The starting design is a nanobody that meets a 3D domain-containing protein from the Bacillus cereus group at a site made mostly of loops.

Target: KEEVKVQEVAKPKEEVKVQEVAKPKEEVKVQEVVKPKEEVKVQEEKAQEIAKAKEEAKAQEIAKAKEEAKAKEEAKAQEIAKAKEEAKAREIAKAKEEEKAREIAKAKEEEKAREIAKAKEESKNNIQSAKRELTVVATAYTADPSENGTYGGRVLTAMGHDLTVNPNMRIIAVDPKVIPLGSKVWVEGYGEAIAGDTGSAIKGNRIDVLMGTKSKAMNWGRQTVKVKIL

Starting nanobody: QVKLQESGGGLVQPGGSLRLSCASSVPVSSANMMGWYRQAPGKQRELVAGIVLMGHPIYADSVKGRFTISRDDAKNTVFLQMNSLTTEDTAVYYCNANPSGRSSVDKYWGQGTQVTVSS

Predicted structure:
Amino acid sequence: KEEVKVQEVAKPKEEVKVQEVAKPKEEVKVQEVVKPKEEVKVQEEKAQEIAKAKEEAKAQEIAKAKEEAKAKEEAKAQEIAKAKEEAKAREIAKAKEEEKAREIAKAKEEEKAREIAKAKEESKNNIQSAKRELTVVATAYTADPSENGTYGGRVLTAMGHDLTVNPNMRIIAVDPKVIPLGSKVWVEGYGEAIAGDTGSAIKGNRIDVLMGTKSKAMNWGRQTVKVKIL
Amino acid sequence: QVKLQESGGGLVQPGGSLRLSCASSVPVSSANMMGWYRQAPGKQRELVAGIVLMGHPIYADSVKGRFTISRDDAKNTVFLQMNSLTTEDTAVYYCNANPSGRSSVDKYWGQGTQVTVSS
Repeated sequence: KEEVKVQEVAKPKEEVKVQEVAKPKEEVKVQEVVKPKEEVKVQEEKAQEIAKAKEEAKAQEIAKAKEEAKAKEEAKAQEIAKAKEEAKAREIAKAKEEEKAREIAKAKEEEKAREIAKAKEESKNNIQSAKRELTVVATAYTADPSENGTYGGRVLTAMGHDLTVNPNMRIIAVDPKVIPLGSKVWVEGYGEAIAGDTGSAIKGNRIDVLMGTKSKAMNWGRQTVKVKIL
Repeated sequence: QVKLQESGGGLVQPGGSLRLSCASSVPVSSANMMGWYRQAPGKQRELVAGIVLMGHPIYADSVKGRFTISRDDAKNTVFLQMNSLTTEDTAVYYCNANPSGRSSVDKYWGQGTQVTVSS
């Protein structure tokens, strides 16, 4: 398959229509008998004067054009310098805003850490002052629909907690005759929890602890643990 | 073993009301979950309303503010008050119980009651 090469032709249209009214040899053809060289000399001096004035006018036009080009270049440079200064100011403002955001995030993290530390100390004190203690057999369950009944695709506790969206809640299933629903408890190896659920196999001194994943539930297995009612 | 018997369905005009009842052979006060589902022709069965052991009600978004689930422990019955009915509410309504709440094999269903909303 062949490619067509197109040779560009520079063109063209420089035409200048200059139709001077060249008077044919005018005035110079006037034959004066008194043709002293002085009249020819005067015409030559006038012609030189006109040529000099024309050259000066051309030079002035060129000089004016140069000044205009220089002014345009300076105006462009000033515009660029202004834009650069504005971009620098925006960059500085952005950096300042980012630094402020980092300081706020750091303060929030420190406050959260203090809240966690405070909650841990309160829990330790509550466990030491527990009113009642019992020993139970504890297994684990998850919020998986294969393990639980659902209502509209949700796994709910006996108290109405939505485990589908909160599968890591510290909730245990209990026999309500042994541990009243709503009780705050501490479970050895599990931590503080709410007795918020039931189960048909969860009777007597038996509980079921909620775990977020099947692997965590299997790792818990079946074990005998202490429960303190807080 | 759990027996559930629905009643109260029927034909009603748009904007009307119906009250469904579900008589239960298990104590409604001890059931982990009880509620109502519905199934319209060509659609999957969907939750309408439920009530957990401690009495907290749940509702499908499509019926919130119009339907109210309740239970009467002395009559061993769960009710569904349906107000401001529309043709979209036409379906067979099923009473449902899950006494343990934690096993799909413990789910029990009534035979259903037809609700038809038609002008």

Numbering is sequential along each chain, not by an antibody scheme. Structures and outcomes alike are computed here, and no affinity has been measured.

The binder's CDR1 and framework residues Tyr37 and Leu47 gather around target Tyr151. CDR2 covers the target's stretch from Leu156 to Gly160, pairing backbones with Ala158. CDR3 reaches target Tyr141, Thr198, Ser200 and Asp208. Each variant is compared with the baseline, the best design so far, which changes only when a variant outperforms it.

The first variant combines V52L and S100G. Binder Val52 in CDR2 rests against target Leu156, Ala158, Met159 and Gly160, and Ser100 in CDR3 against target Ser200. The result is a large predicted loss, with no reliable placement of the binder. Leucine may crowd its site, or glycine may loosen CDR3; the pair cannot tell us which.

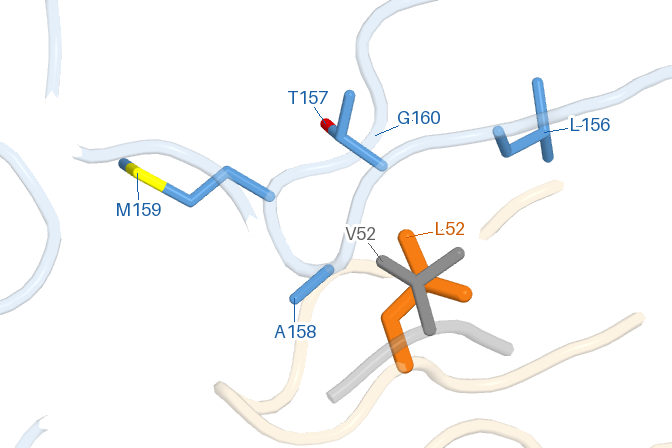
V52L beside target Leu156 to Gly160, with the old side chain gray, the new one orange and target residues blue. In every panel, a dashed line is a polar contact in that particular model; only those that persist from model to model count as bonds in the text.

R102L changes a CDR3 arginine that lies against target Tyr141, hydrogen-bonds to the Thr198 backbone and forms a salt bridge with Asp208. It underperforms badly in silico, and the pose becomes uncertain. Leucine has no polar group to offer Asp208, which is the likely problem.

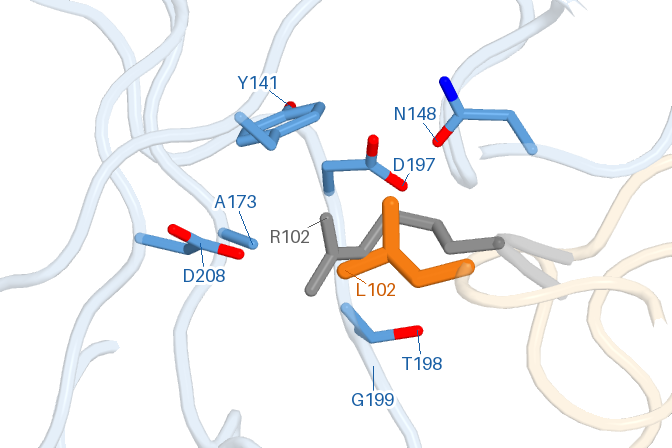
R102L with target Tyr141, Thr198 and Asp208.

Next come M54G and S104D. Binder Met54 pairs its backbone with target Ala158 and lays its side chain on Met159 and Leu181, while Ser104 only grazes target Gly149. This variant is predicted to bind far more weakly and yields no dependable complex. Lost hydrophobic contact could be responsible, as could a new negative charge near target Glu147.

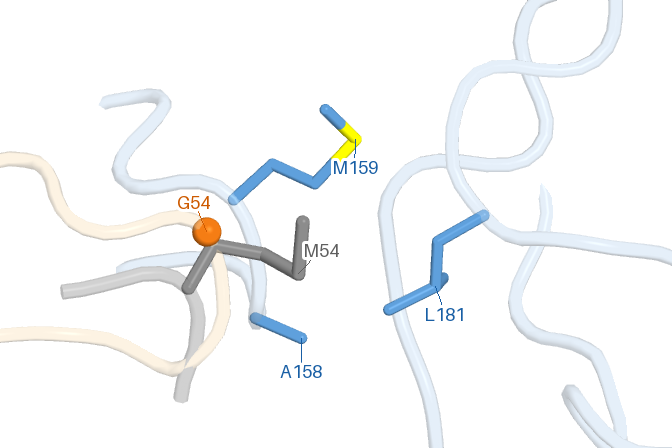
M54G with target Ala158, Met159 and Leu181.

R102H and S103G alter adjacent CDR3 residues: the arginine that bridges to target Asp208, and a serine that skims target Glu147 to Gly149. Together they outperform the baseline in silico and are carried forward. His102 keeps the Tyr141 contact, hydrogen-bonds to Asp208, touches Gly199 and pairs its backbone with Thr198 and Ser200. Binder Gly103 and Ser104 form backbone hydrogen bonds with target Glu147 and Gly149, respectively, and binder Val105 meets target Asn148. A compact polar ring beside a flexible glycine may let the loop settle closer, though neither edit can be credited alone.

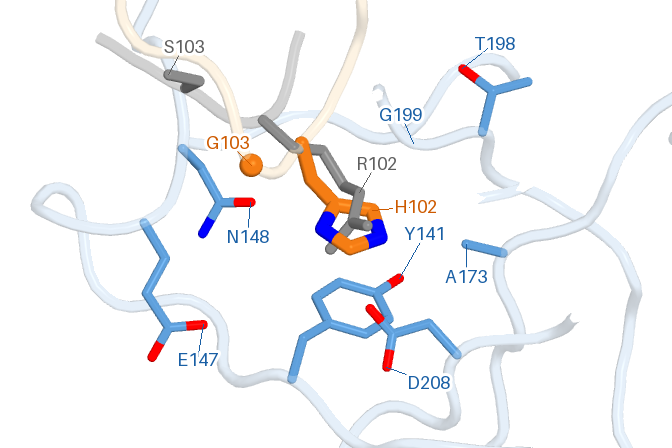
R102H and S103G with target Tyr141, Glu147, Thr198 and Asp208.

L53M replaces a CDR2 leucine that touches target Ala158 and Leu181 and shares a backbone hydrogen bond with Ala158. The edit is predicted to be neutral and is not kept. Methionine preserves these interactions and also reaches target Thr198, so an added contact need not bring a gain.

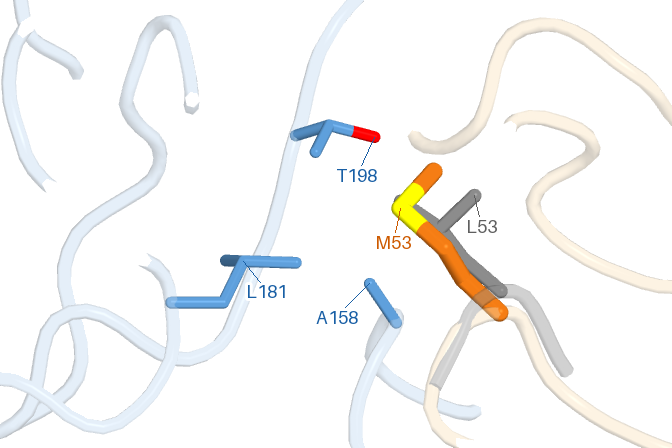
L53M with target Ala158, Leu181 and Thr198.

N32S and V105F are tried together. Binder Asn32 in CDR1 hydrogen-bonds to target Thr198, and Val105 sits against target Asn148. The pair is predicted to be strongly deleterious, leaving the binding mode unresolved. Serine may be too small for its place or phenylalanine too bulky, and the effects cannot be separated.

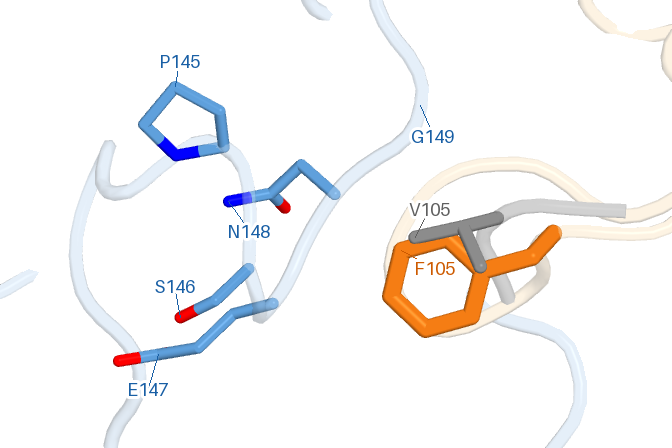
V105F beside target Pro145 to Gly149.

M34K puts a charge in CDR1, where methionine now only brushes target Tyr151. The variant underperforms in silico. Lys34 does lie against Tyr151, binder Lys107 gains a hydrogen bond to target Thr150, and binder Val105 shifts from target Asn148 to Ser146. However, His102 loses its backbone bonds to target Thr198 and Ser200, suggesting that the local gain costs CDR3 its fit.

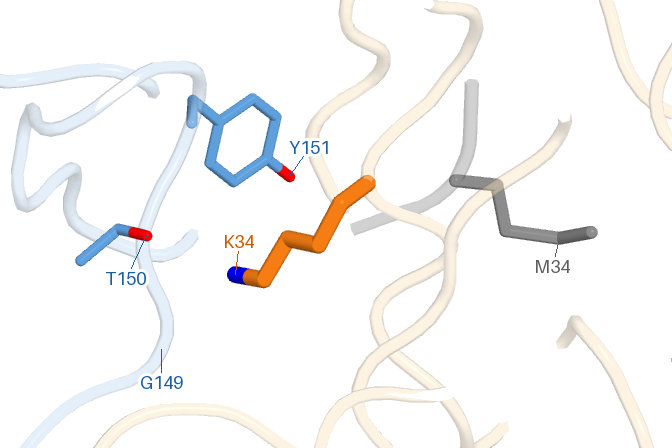
M34K with target Gly149, Thr150 and Tyr151.

V105G removes the CDR3 side chain that leans on target Asn148. A large predicted loss follows, with no trustworthy pose. Valine may matter both for that contact and for restraining a loop already rich in glycine and serine.

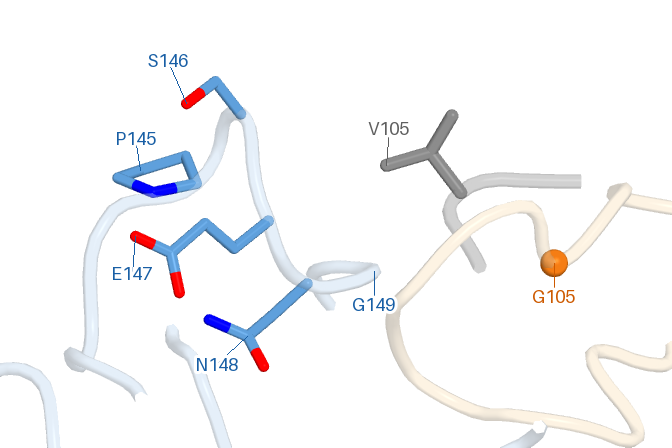
V105G laid onto the baseline's pose, beside target Pro145 to Gly149.

V52I adds a carbon to the binder valine, which in this baseline contacts target Ala158, Met159 and Gly160. The variant is predicted to bind more weakly. Isoleucine retains only the Gly160 contact, as though its extra bulk holds CDR2 off the surface.

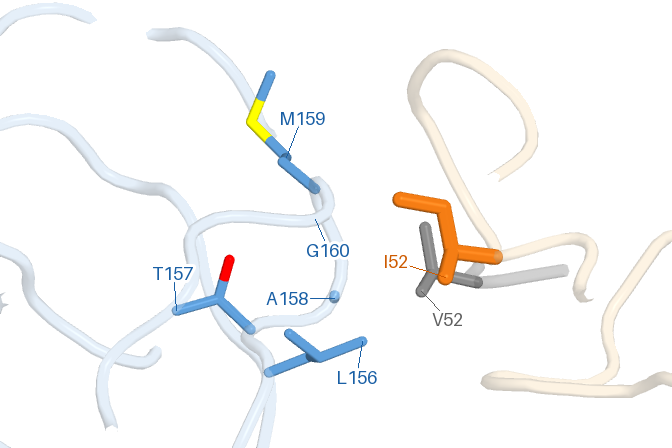
V52I beside target Leu156 to Gly160.

V52G strips away the same valine's side chain, which covers target Ala158 to Gly160. It is predicted to be strongly deleterious, and no convincing complex emerges. Glycine probably leaves a gap and makes CDR2 more mobile.

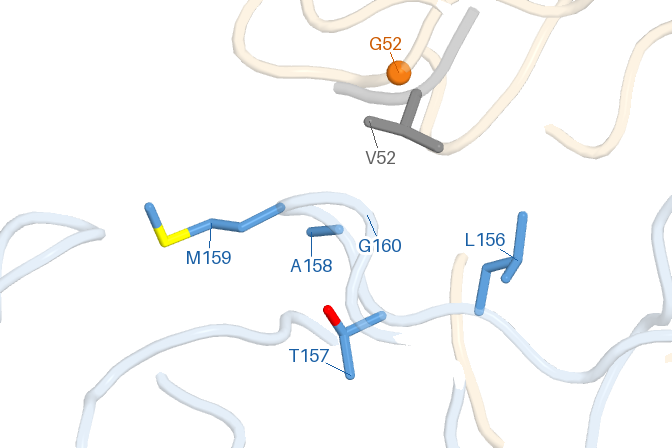
V52G beside target Leu156 to Gly160.

V52L, now alone, changes the shape of that contact with target Ala158 to Gly160. It falls far below the baseline in silico, again without a settled pose. Leucine is longer than valine and branches farther from the backbone, so the site appears to select for shape as well as hydrophobicity.

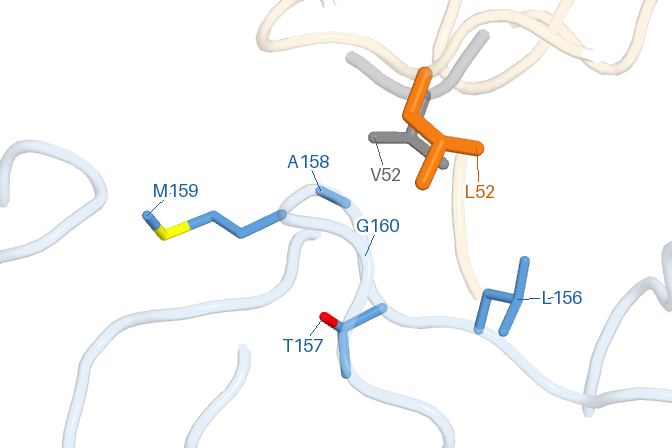
V52L alone, beside target Leu156 to Gly160.

L53I swaps in an isomer of the binder leucine that meets target Ala158 and Leu181. The outcome is a predicted loss. Both contacts and the backbone bond to Ala158 survive, so they do not explain it. Branching next to the backbone may suit this loop less well than leucine or methionine does.

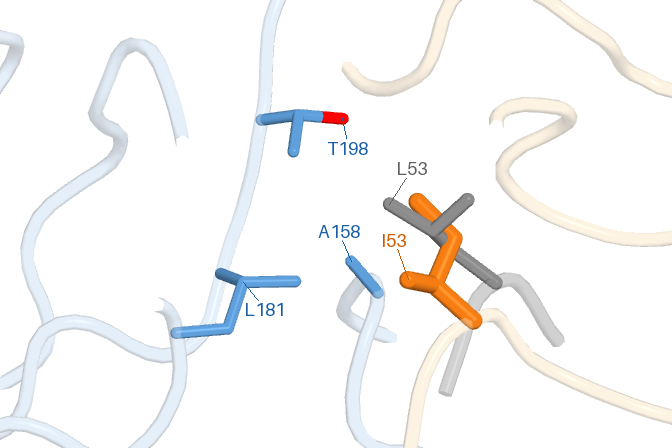
L53I with target Ala158, Leu181 and Thr198.

G101F places a ring on a CDR3 glycine that lightly touches target Thr198 and Gly199. The variant is predicted to bind much more weakly and cannot be placed reliably. There may be no room for the ring, or the loop may need a backbone shape that glycine adopts most easily.

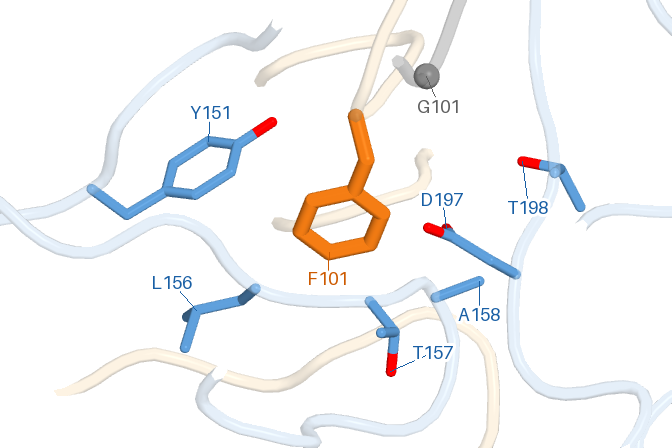
G101F with target Tyr151, Ala158, Asp197 and Thr198.

N32F places a ring in CDR1, at the asparagine that hydrogen-bonds to target Thr198. It brings a large predicted gain and joins the baseline. Phe32 nestles against target Tyr151, Thr157 and Ala158, while binder Asn98 gains a hydrogen bond to Tyr151 and Lys107 a contact with it. Binder Met33 loses its contact with target Leu156, Leu53 its side-chain contact with Ala158, and His102 its backbone bond to Thr198. Burying an aromatic ring on this patch seems to outweigh those losses and the asparagine's hydrogen bond.

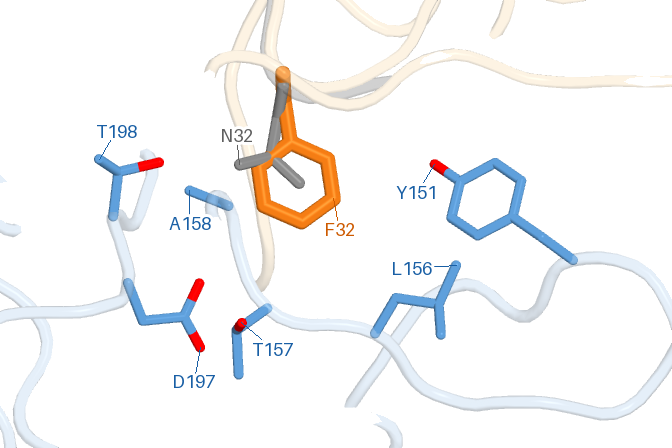
N32F with target Tyr151, Thr157, Ala158 and Thr198.

N98S shortens the CDR3 residue that now hydrogen-bonds to target Tyr151. The edit is predicted to be beneficial and is retained. Ser98 keeps the bond and also fits against the tyrosine. His102 regains its backbone bond to target Thr198 and its hydrogen bond and contact with Asp208, although binder Ser100 loses a backbone bond to target Ser200. The smaller side chain may give CDR3 room to settle.

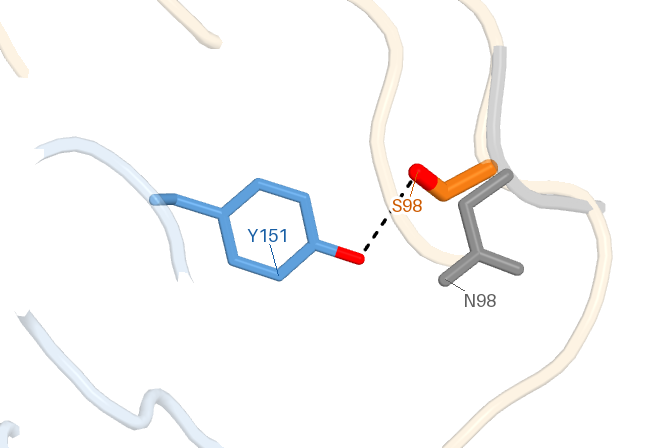
N98S with target Tyr151.

M33L and V52L change the binder methionine against target Tyr151 and the valine against target Ala158 to Gly160. The combination underperforms in silico. Leu33 still meets Tyr151, but Leu52 contacts target Leu156 in place of valine's partners, and binder Met54 loses its side-chain contact with Ala158. This points to displacement of CDR2, though M33L may contribute.

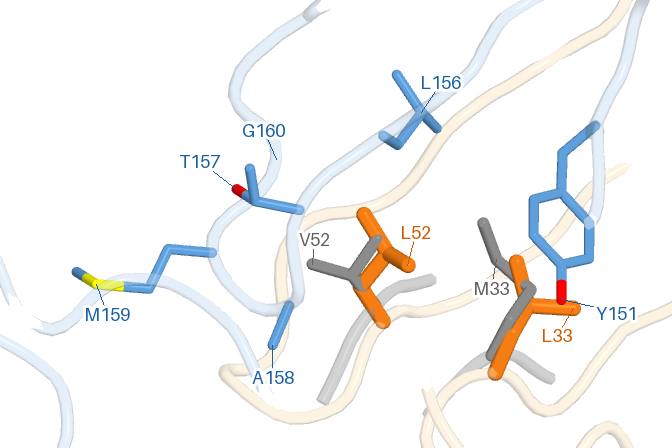
M33L and V52L with target Tyr151 and Leu156 to Gly160.

V52L is also paired with H56A. Both are in CDR2, where Val52 covers target Ala158 to Gly160 and His56 rests on Gly160. The pair is predicted to be deleterious. Leu52 makes only glancing contacts, Ala56 just grazes target Met159, and binder Met54 again loses its side-chain contact with Ala158. CDR2 seems to fit more loosely, but the alanine's share is unknown.

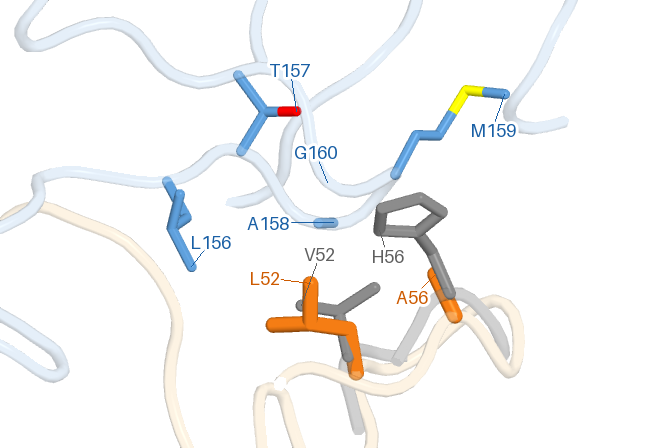
V52L and H56A beside target Leu156 to Gly160.

The best design overall carries N32F, N98S, R102H and S103G. It far outperforms the starting nanobody in silico, and its interface is predicted with confidence.

Final nanobody: QVKLQESGGGLVQPGGSLRLSCASSVPVSSAFMMGWYRQAPGKQRELVAGIVLMGHPIYADSVKGRFTISRDDAKNTVFLQMNSLTTEDTAVYYCNASPSGHGSVDKYWGQGTQVTVSS

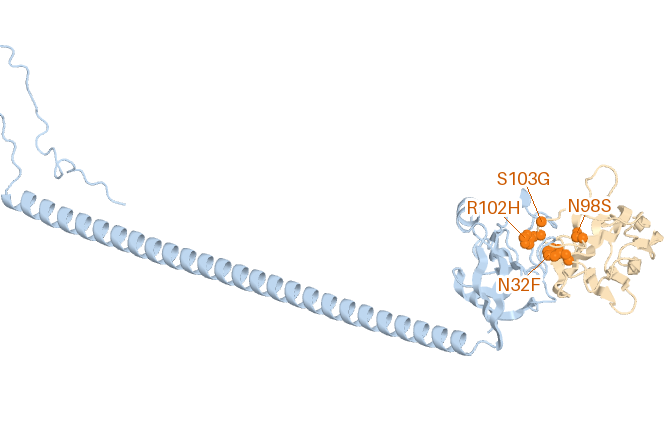
The final complex, with the target pale blue, the binder pale orange and side chains that differ from the start as orange spheres.

The predictions favor a binder that surrounds target Tyr151, with an aromatic ring at binder position 32 and a small hydrogen-bonding side chain at 98, alongside Met33, Leu47 and Lys107. Against target Ala158 to Gly160, they favor valine at 52 and a CDR2 backbone paired with Ala158. Leucine or methionine suits 53, and Met54 supplies hydrophobic contact with target Met159 and Leu181. Near target Tyr141 and Asp208, they favor a side chain at 102 that can hydrogen-bond, with histidine followed by glycine the best combination tried.

The predictions argue against enlarging or removing the side chain at binder position 52, and against lysine at 34, isoleucine at 53, a bulky ring at 101, leucine at 102 and glycine at 105. Overall, they favor added bulk beside target Tyr151 and Ala158 when it comes from position 32, with CDR2 and CDR3 left lying close enough to bond to the target's backbone.